The chemical problem at this site was how to cover greasy and aromatic side chains while satisfying the charged and polar groups scattered among them. The target was a lipocalin-like domain-containing protein from Bacteroidota, and the binder was a helical miniprotein of 63 residues. Every structure and every effect described here came from computed models of the interface, and none was measured at the bench.

The target sequence was: MKKWVPLFTMTLLLCSAVSCTETPSETKTSYSWQLILEKPSSVPIGLQIWKYADFFNDGTFVLSVDYYHGAQDTDTFQYSDSGNVIRIYDMYGKDWIGTMPSGAIQAGNTVQFKAESGEGYFALKYLGN

The binder started as: MMTEEEIAERLVAEFVREVRRNPGSALEILDRIMERGAREIPDSGIIVQLHKQMVKALREMMQ

Predicted complex (target, then binder):
């Protein structure tokens, strides 16, 4: 255990990336973000069908839409962050990069996401939950 | 009499037909048919399946 752990693990470096951060919203009763498509033709159609988004502290990013009678459909993706930079992985054929503000985010603030390769962008507007 | 599931199947077929006629309005068509489905189908599970099937169909038509 002791001799070989450093060769196979990303232990303290990965743990330190998580350990100092409080996880303020592991469960939500409402949506944190509204999806804003300033130029819908710039993003895949599969992205255009959603209305809301949430980042969860388990590393999942969830797009959602609601209908009558409490019906909700979702699609789920993985994300990671490094400092203020957010990467959403393999979302409709692309990775998406956004930068969160360094301070506390306020309701109504937006964060832009751009395709890492190719064209495309969208925004998320924080809803204050 | 038509079951809620049969209503949903008919709506998916209508969605596909309308999008093929006017692909540029696909999202408008999706929203309109979902609104109609939600009024006709009280079961929320079937509404979610309706949305999933229409999204699947949309993705296939884009290929």

The binder's second helix lay against the target's I45, Q48, I49, Y67 and Y68, and its third ran past A71, D73, W50, I49 and I45. This design was the first lead, and each round modified the current lead and was compared with it.

The first round changed L to E at position 27, where the binder's leucine had rested against the target's I45, Q48 and I49. Predicted affinity decreased sharply, and the change was dropped. The model could not place the variant reliably, but a carboxylate beside two isoleucines would probably lose water with little in return.

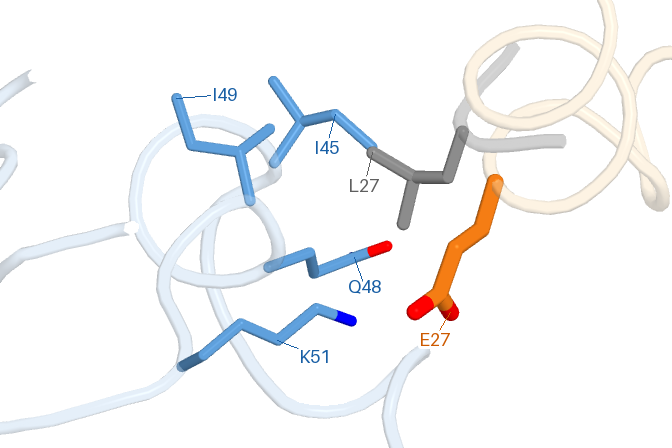
L to E at position 27 is shown near the target's I45, Q48, I49 and K51, with the old side chain gray, the new one orange and target residues blue. Only one of the repeated predictions is pictured each time, with dashes for its possible hydrogen bonds; some don't hold up in repeat predictions, and the text doesn't count them.

Round two combined L to S at position 27, on that same patch, with S to A at position 44, which had touched the target's A71. The pair scored below the current lead and was set aside. No dependable picture of its contacts emerged. Serine may have left the isoleucines uncovered, though the two effects could not be separated.

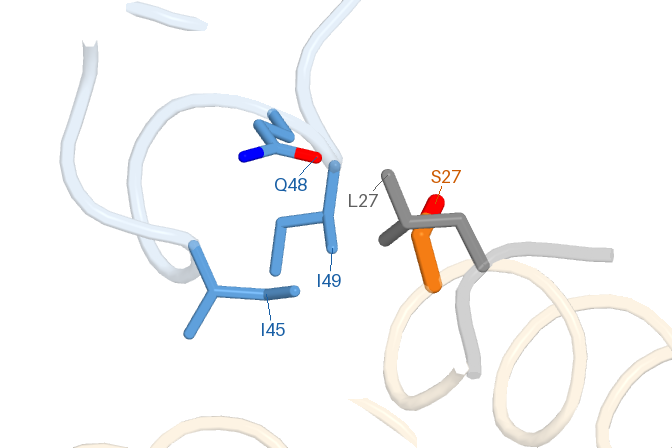
L to S at position 27 is shown with the target's I45, Q48 and I49.

Round three made P to S at position 42, H to I at position 51 and K to R at position 52. The proline had only grazed the target's H69. The histidine had sat against the target's W50 and Y67 and hydrogen-bonded to D73, with which the lysine formed a salt bridge. This was a much poorer predicted binder, so the lead stood. Its placement was uncertain, but isoleucine could not have supplied the histidine's hydrogen bond, which was one plausible cost.

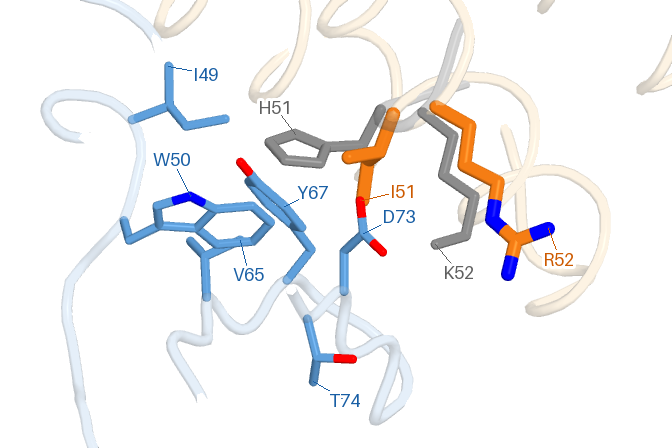
H to I at position 51 and K to R at position 52 are overlaid on the earlier pose, beside the target's I49, W50, V65, Y67, D73 and T74.

Round four changed L to K at position 27, M to K at position 34 and R to S at position 39. The leucine had covered the isoleucine patch, while the methionine and arginine had leaned on the target's Y67 and Y68, respectively. Together the changes were predicted to diminish binding greatly, and none was kept. The model settled on no clear arrangement. Putting charges at two nonpolar contacts was a likely burden.

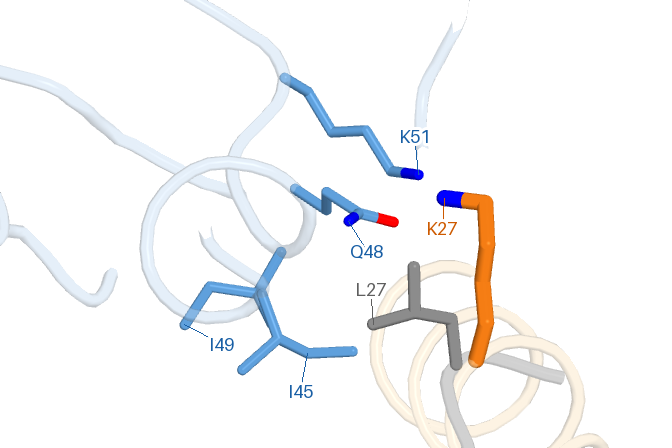
L to K at position 27 is overlaid on the earlier pose, near the target's I45, Q48, I49 and K51.

Round five tried V to M at position 55, where valine had met the target's I49. The variant was expected to be a weaker binder and was discarded. Its contacts were unresolved. Since both residues are hydrophobic, shape may have mattered, with the long, flexible methionine fitting less neatly than valine.

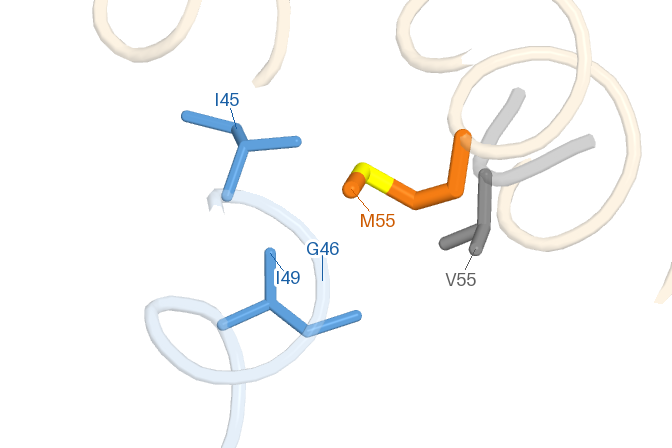
V to M at position 55 is shown with the target's I45, G46 and I49.

In round six came M to H at position 34, the methionine lying on the target's Y67. This scored far below the current lead, which stayed in place. Without a trustworthy model the reason was tentative, but histidine, like the earlier lysine, was more polar than methionine and perhaps a poorer cover for the tyrosine ring.

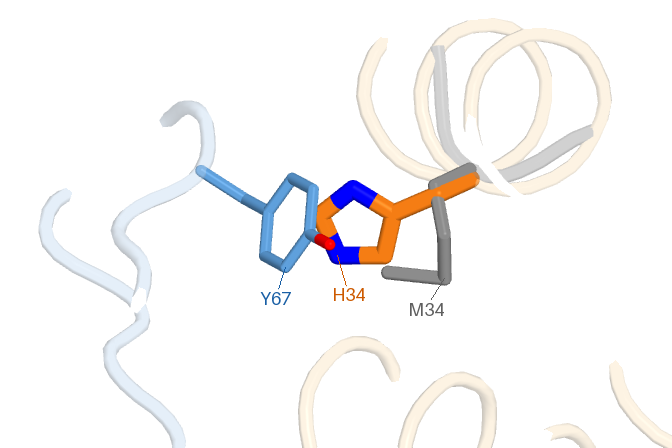
M to H at position 34 is overlaid on the earlier pose, next to the target's Y67.

Round seven brought L to F at position 27, E to Q at position 35 and I to L at position 47. Besides the leucine's patch, this involved a glancing contact from the glutamate to the target's Y68, and the isoleucine's contacts with the target's Y67 and A71. Predicted affinity fell steeply, and all three were abandoned. The complex was poorly defined. Both hydrophobic replacements altered shape, which may have spoiled the fit, but neither was tested alone.

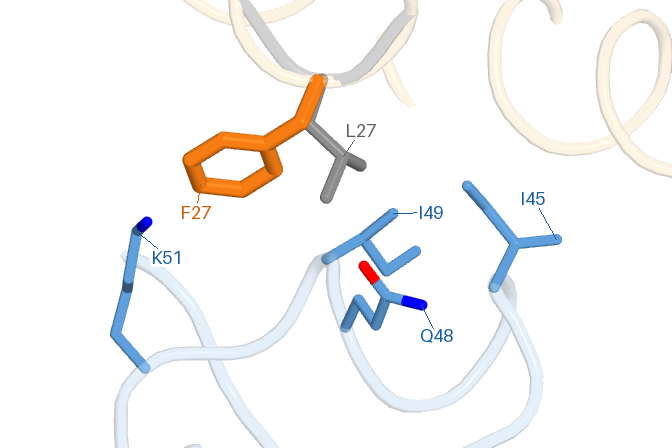
L to F at position 27 is overlaid on the earlier pose, with the target's I45, Q48, I49 and K51.

Round eight changed P to K at position 42, the loop residue that had hardly reached the target's H69. This was predicted to boost binding greatly, and the variant became the current lead. The lysine now lay against H69, and the binder's I47 gained a contact with that histidine too. Removing the rigid proline may have let the loop and the next helix settle closer to the target. Nothing showed that the positive charge was responsible.

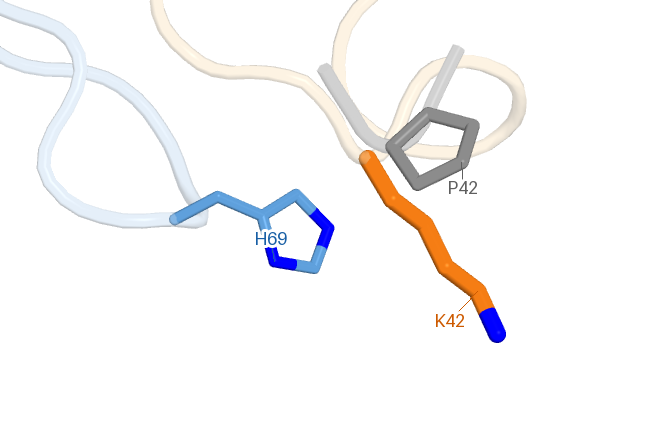
P to K at position 42 is shown beside the target's H69.

Round nine made L to K at position 27, S to D at position 44 and R to S at position 59. In the new lead, the leucine had touched the target's I45 and Q48, the serine had touched A71, and the arginine had brushed D75 and Y92. The result was a far poorer predicted binder and was not retained. No convincing binding mode was found. Two new charges facing largely nonpolar neighbors could have contributed.

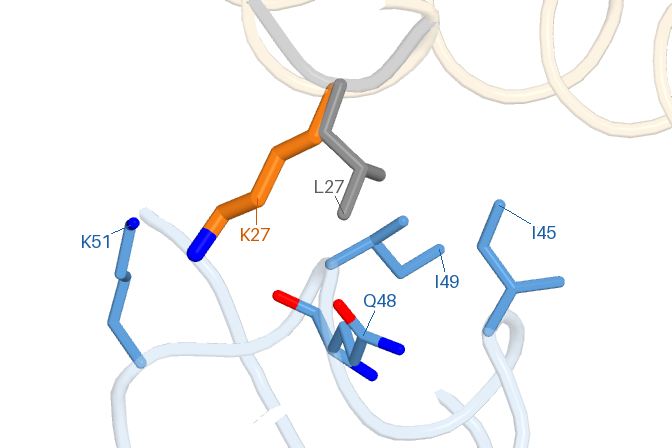
L to K at position 27 is overlaid on the earlier pose, alongside the target's I45, Q48, I49 and K51.

Round ten paired L to S at position 30 with M to E at position 62, residues that had contacted the target's I49 and I45, respectively. Predicted affinity increased, and both changes were carried forward. The serine still touched I49, while the glutamate lay against the target's P44 and I45 and hydrogen-bonded to the backbone of I45.

The surrounding contacts shifted as well. The binder's F15 reached the target's I49, and its H51 gained a hydrogen bond to the backbone of that residue. The binder's L27 left the target's I45 and Q48 and met K51, and its R39 lost contact with the target's Y68. The smaller serine may have let the helices reseat while the glutamate secured one edge, but the credit belonged to the pair.

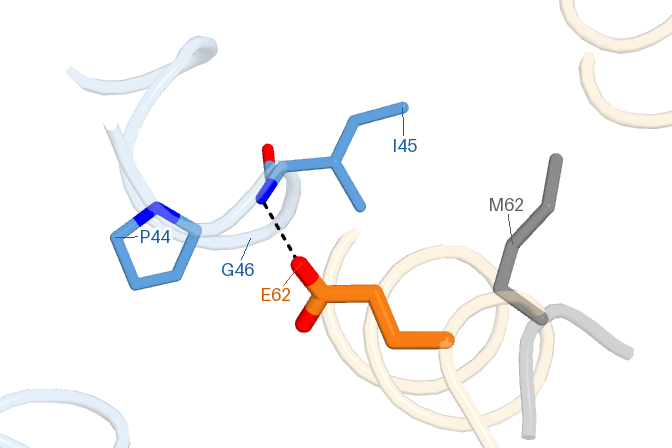
M to E at position 62 is shown with the target's P44, I45 and G46.

Round eleven changed V to L at position 48 and R to E at position 59. The valine had lain along the target's A71, Q72 and D73, and the arginine against Y92. The variant was expected to bind much more weakly, leaving the lead unchanged. Its geometry was unreliable. Leucine might have crowded the strand, or glutamate might have been repelled by the target's nearby aspartates.

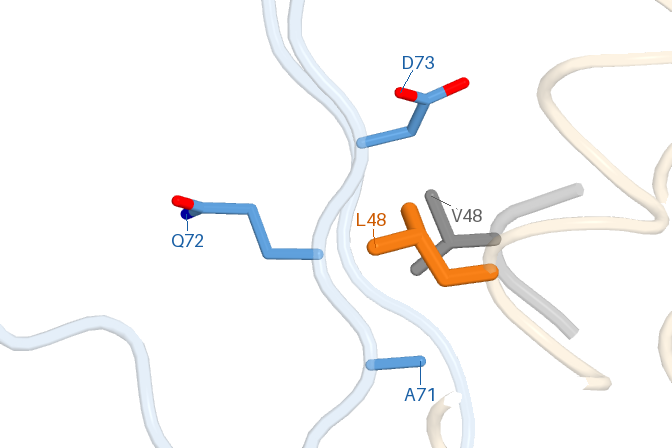
V to L at position 48 is shown with the target's A71, Q72 and D73.

Round twelve introduced S to P at position 44, I to Y at position 47 and V to I at position 55. The serine and isoleucine had both touched the target's H69 and A71, the isoleucine also reached Y67, and the valine had met I49, W50 and Y92. The trio scored well below the current lead and was rejected. The model gave no firm placement. Added bulk at close contacts was a possible cause, as was proline's constraint on the backbone.

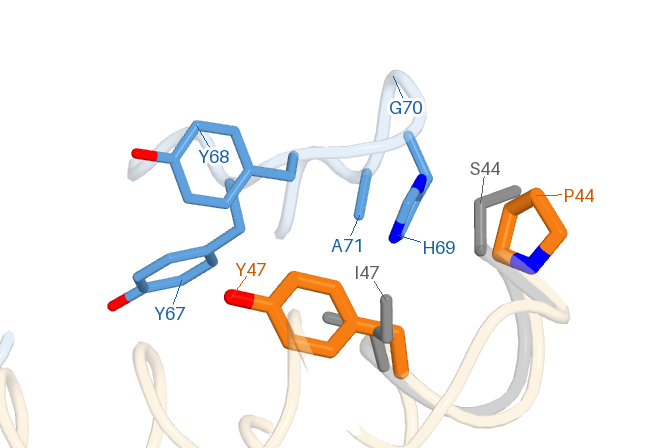
I to Y at position 47 and S to P at position 44 are overlaid on the earlier pose, by the target's Y67, Y68, H69, G70 and A71.

Round thirteen made V to D at position 48, facing the target's A71, Q72 and D73, and L to I at position 58, which had covered the target's I45, G46 and I49. These were predicted to diminish binding severely and went no further. The contacts could not be established, but an aspartate beside D73 invited repulsion, and isoleucine's earlier branching may have fitted the patch poorly.

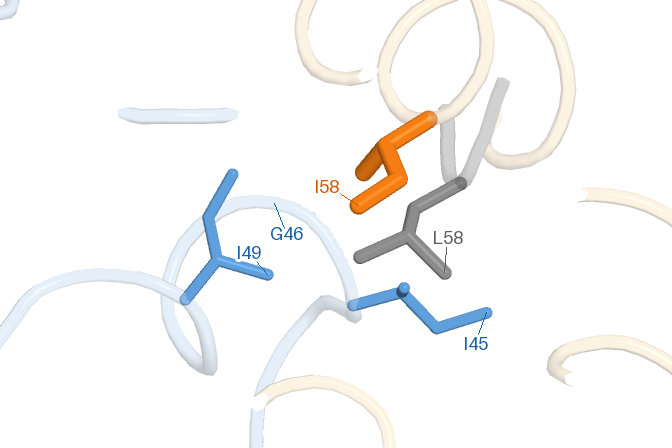
L to I at position 58 is shown with the target's I45, G46 and I49.

Round fourteen tested L to S at position 27 alone, with the leucine now touching the target's I49 and K51. Predicted affinity decreased markedly, so leucine stayed. The serine hydrogen-bonded to K51 but no longer touched I49. Elsewhere, the binder's A26 met the target's Q48, and its R59 formed a salt bridge with the target's D75. These gains apparently could not repay the lost hydrophobic contact, since exposed polar groups are already well served by water.

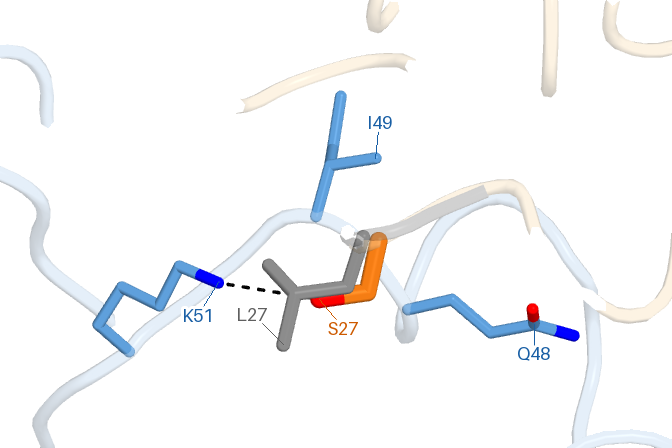
L to S at position 27 is shown near the target's Q48, I49 and K51.

Round fifteen combined A to G at position 38, K to D at position 42 and S to A at position 44. The alanine had touched the target's Y68 and made a backbone hydrogen bond to H69, the lysine by now only skimmed H69, and the serine had lain against H69 and A71. This was a better predicted binder and took over as the current lead.

The glycine kept the backbone bond but gave up Y68, the aspartate stayed at the fringe of H69, and the new alanine kept both of the serine's contacts. The contacts did not explain the gain, and no single change could claim it. Still, the charge reversal suggested that position 42 did not need to be positive.

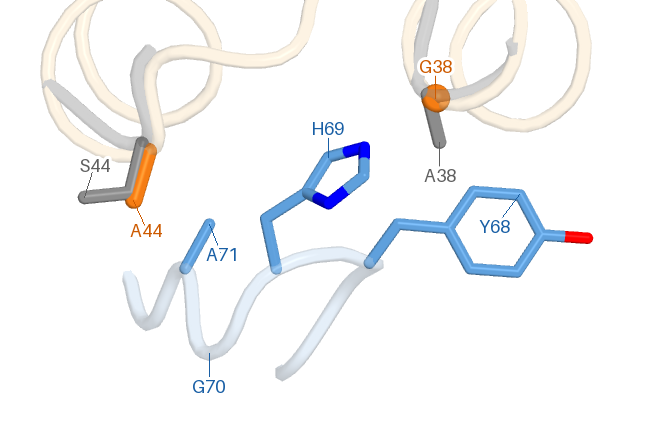
S to A at position 44 and A to G at position 38 are shown with the target's Y68, H69, G70 and A71.

Round sixteen changed A to I at position 44, against the target's H69 and A71, and L to E at position 58, against its I45, G46 and I49. The variant scored far below the current lead and was not adopted. It could not be positioned with confidence. Isoleucine may have been too large for its place, and glutamate put a charge on a greasy patch.

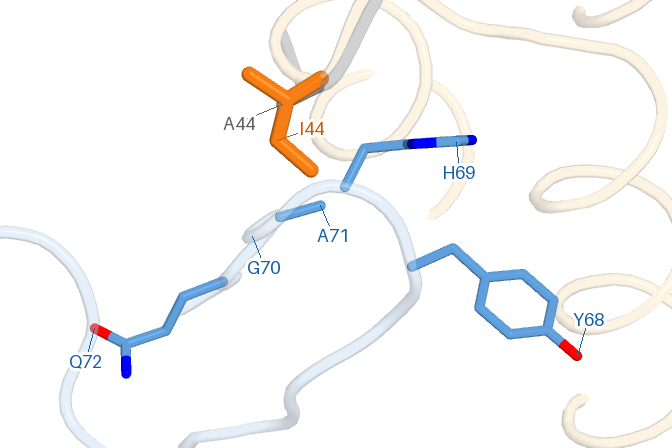
A to I at position 44 is overlaid on the earlier pose, near the target's Y68, H69, G70, A71 and Q72.

The best design overall was therefore the one from round fifteen, carrying S30, G38, D42, A44 and E62. It had a confidently modelled interface and was expected to be a much stronger binder than the starting design.

Its sequence was: MMTEEEIAERLVAEFVREVRRNPGSALEISDRIMERGGREIDDAGIIVQLHKQMVKALREMEQ

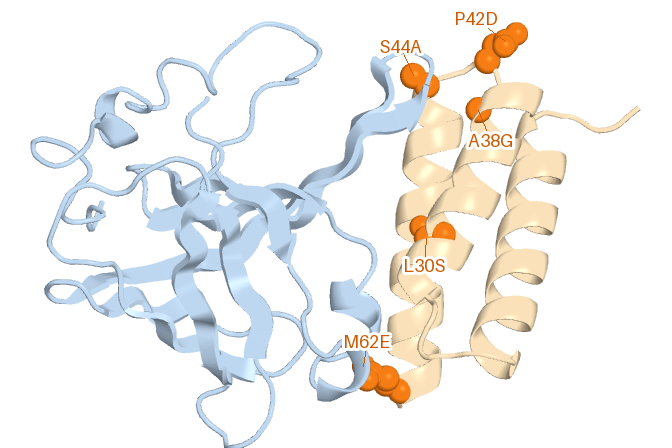
The whole final complex is shown with the target pale blue, the binder pale orange and the side chains that differ from the start as orange spheres.

What the predictions favored, above all, was close nonpolar cover for the target's I49 and neighboring I45, supplied by the binder's F15, A26, L27, M54, V55 and L58, and for the target's Y67, supplied by the binder's M34. Single changes supported leucine at 27, methionine at 34 and valine at 55. Less directly, the predictions favored keeping the binder's I47 and V48 along the strand around the target's A71, with small residues at 30, 38 and 44 and a replacement for proline at 42.

The favored polar groups had specific partners. The binder's H51 bonded to the target's D73 and the backbone of I49, K52 paired with the target's D73, and D31 with the target's K51. The binder's E35 bonded to the target's Y68, E62 to the backbone of the target's I45, and the backbone at 38 and 41 to the target's H69. The predictions argued against polar replacements at 27 and 34 and a longer side chain at 55. More tentatively, because those changes came in groups, they discouraged extra bulk at 44, 47 and 48, acidic residues at 48, 58 and 59, and the loss of histidine at 51.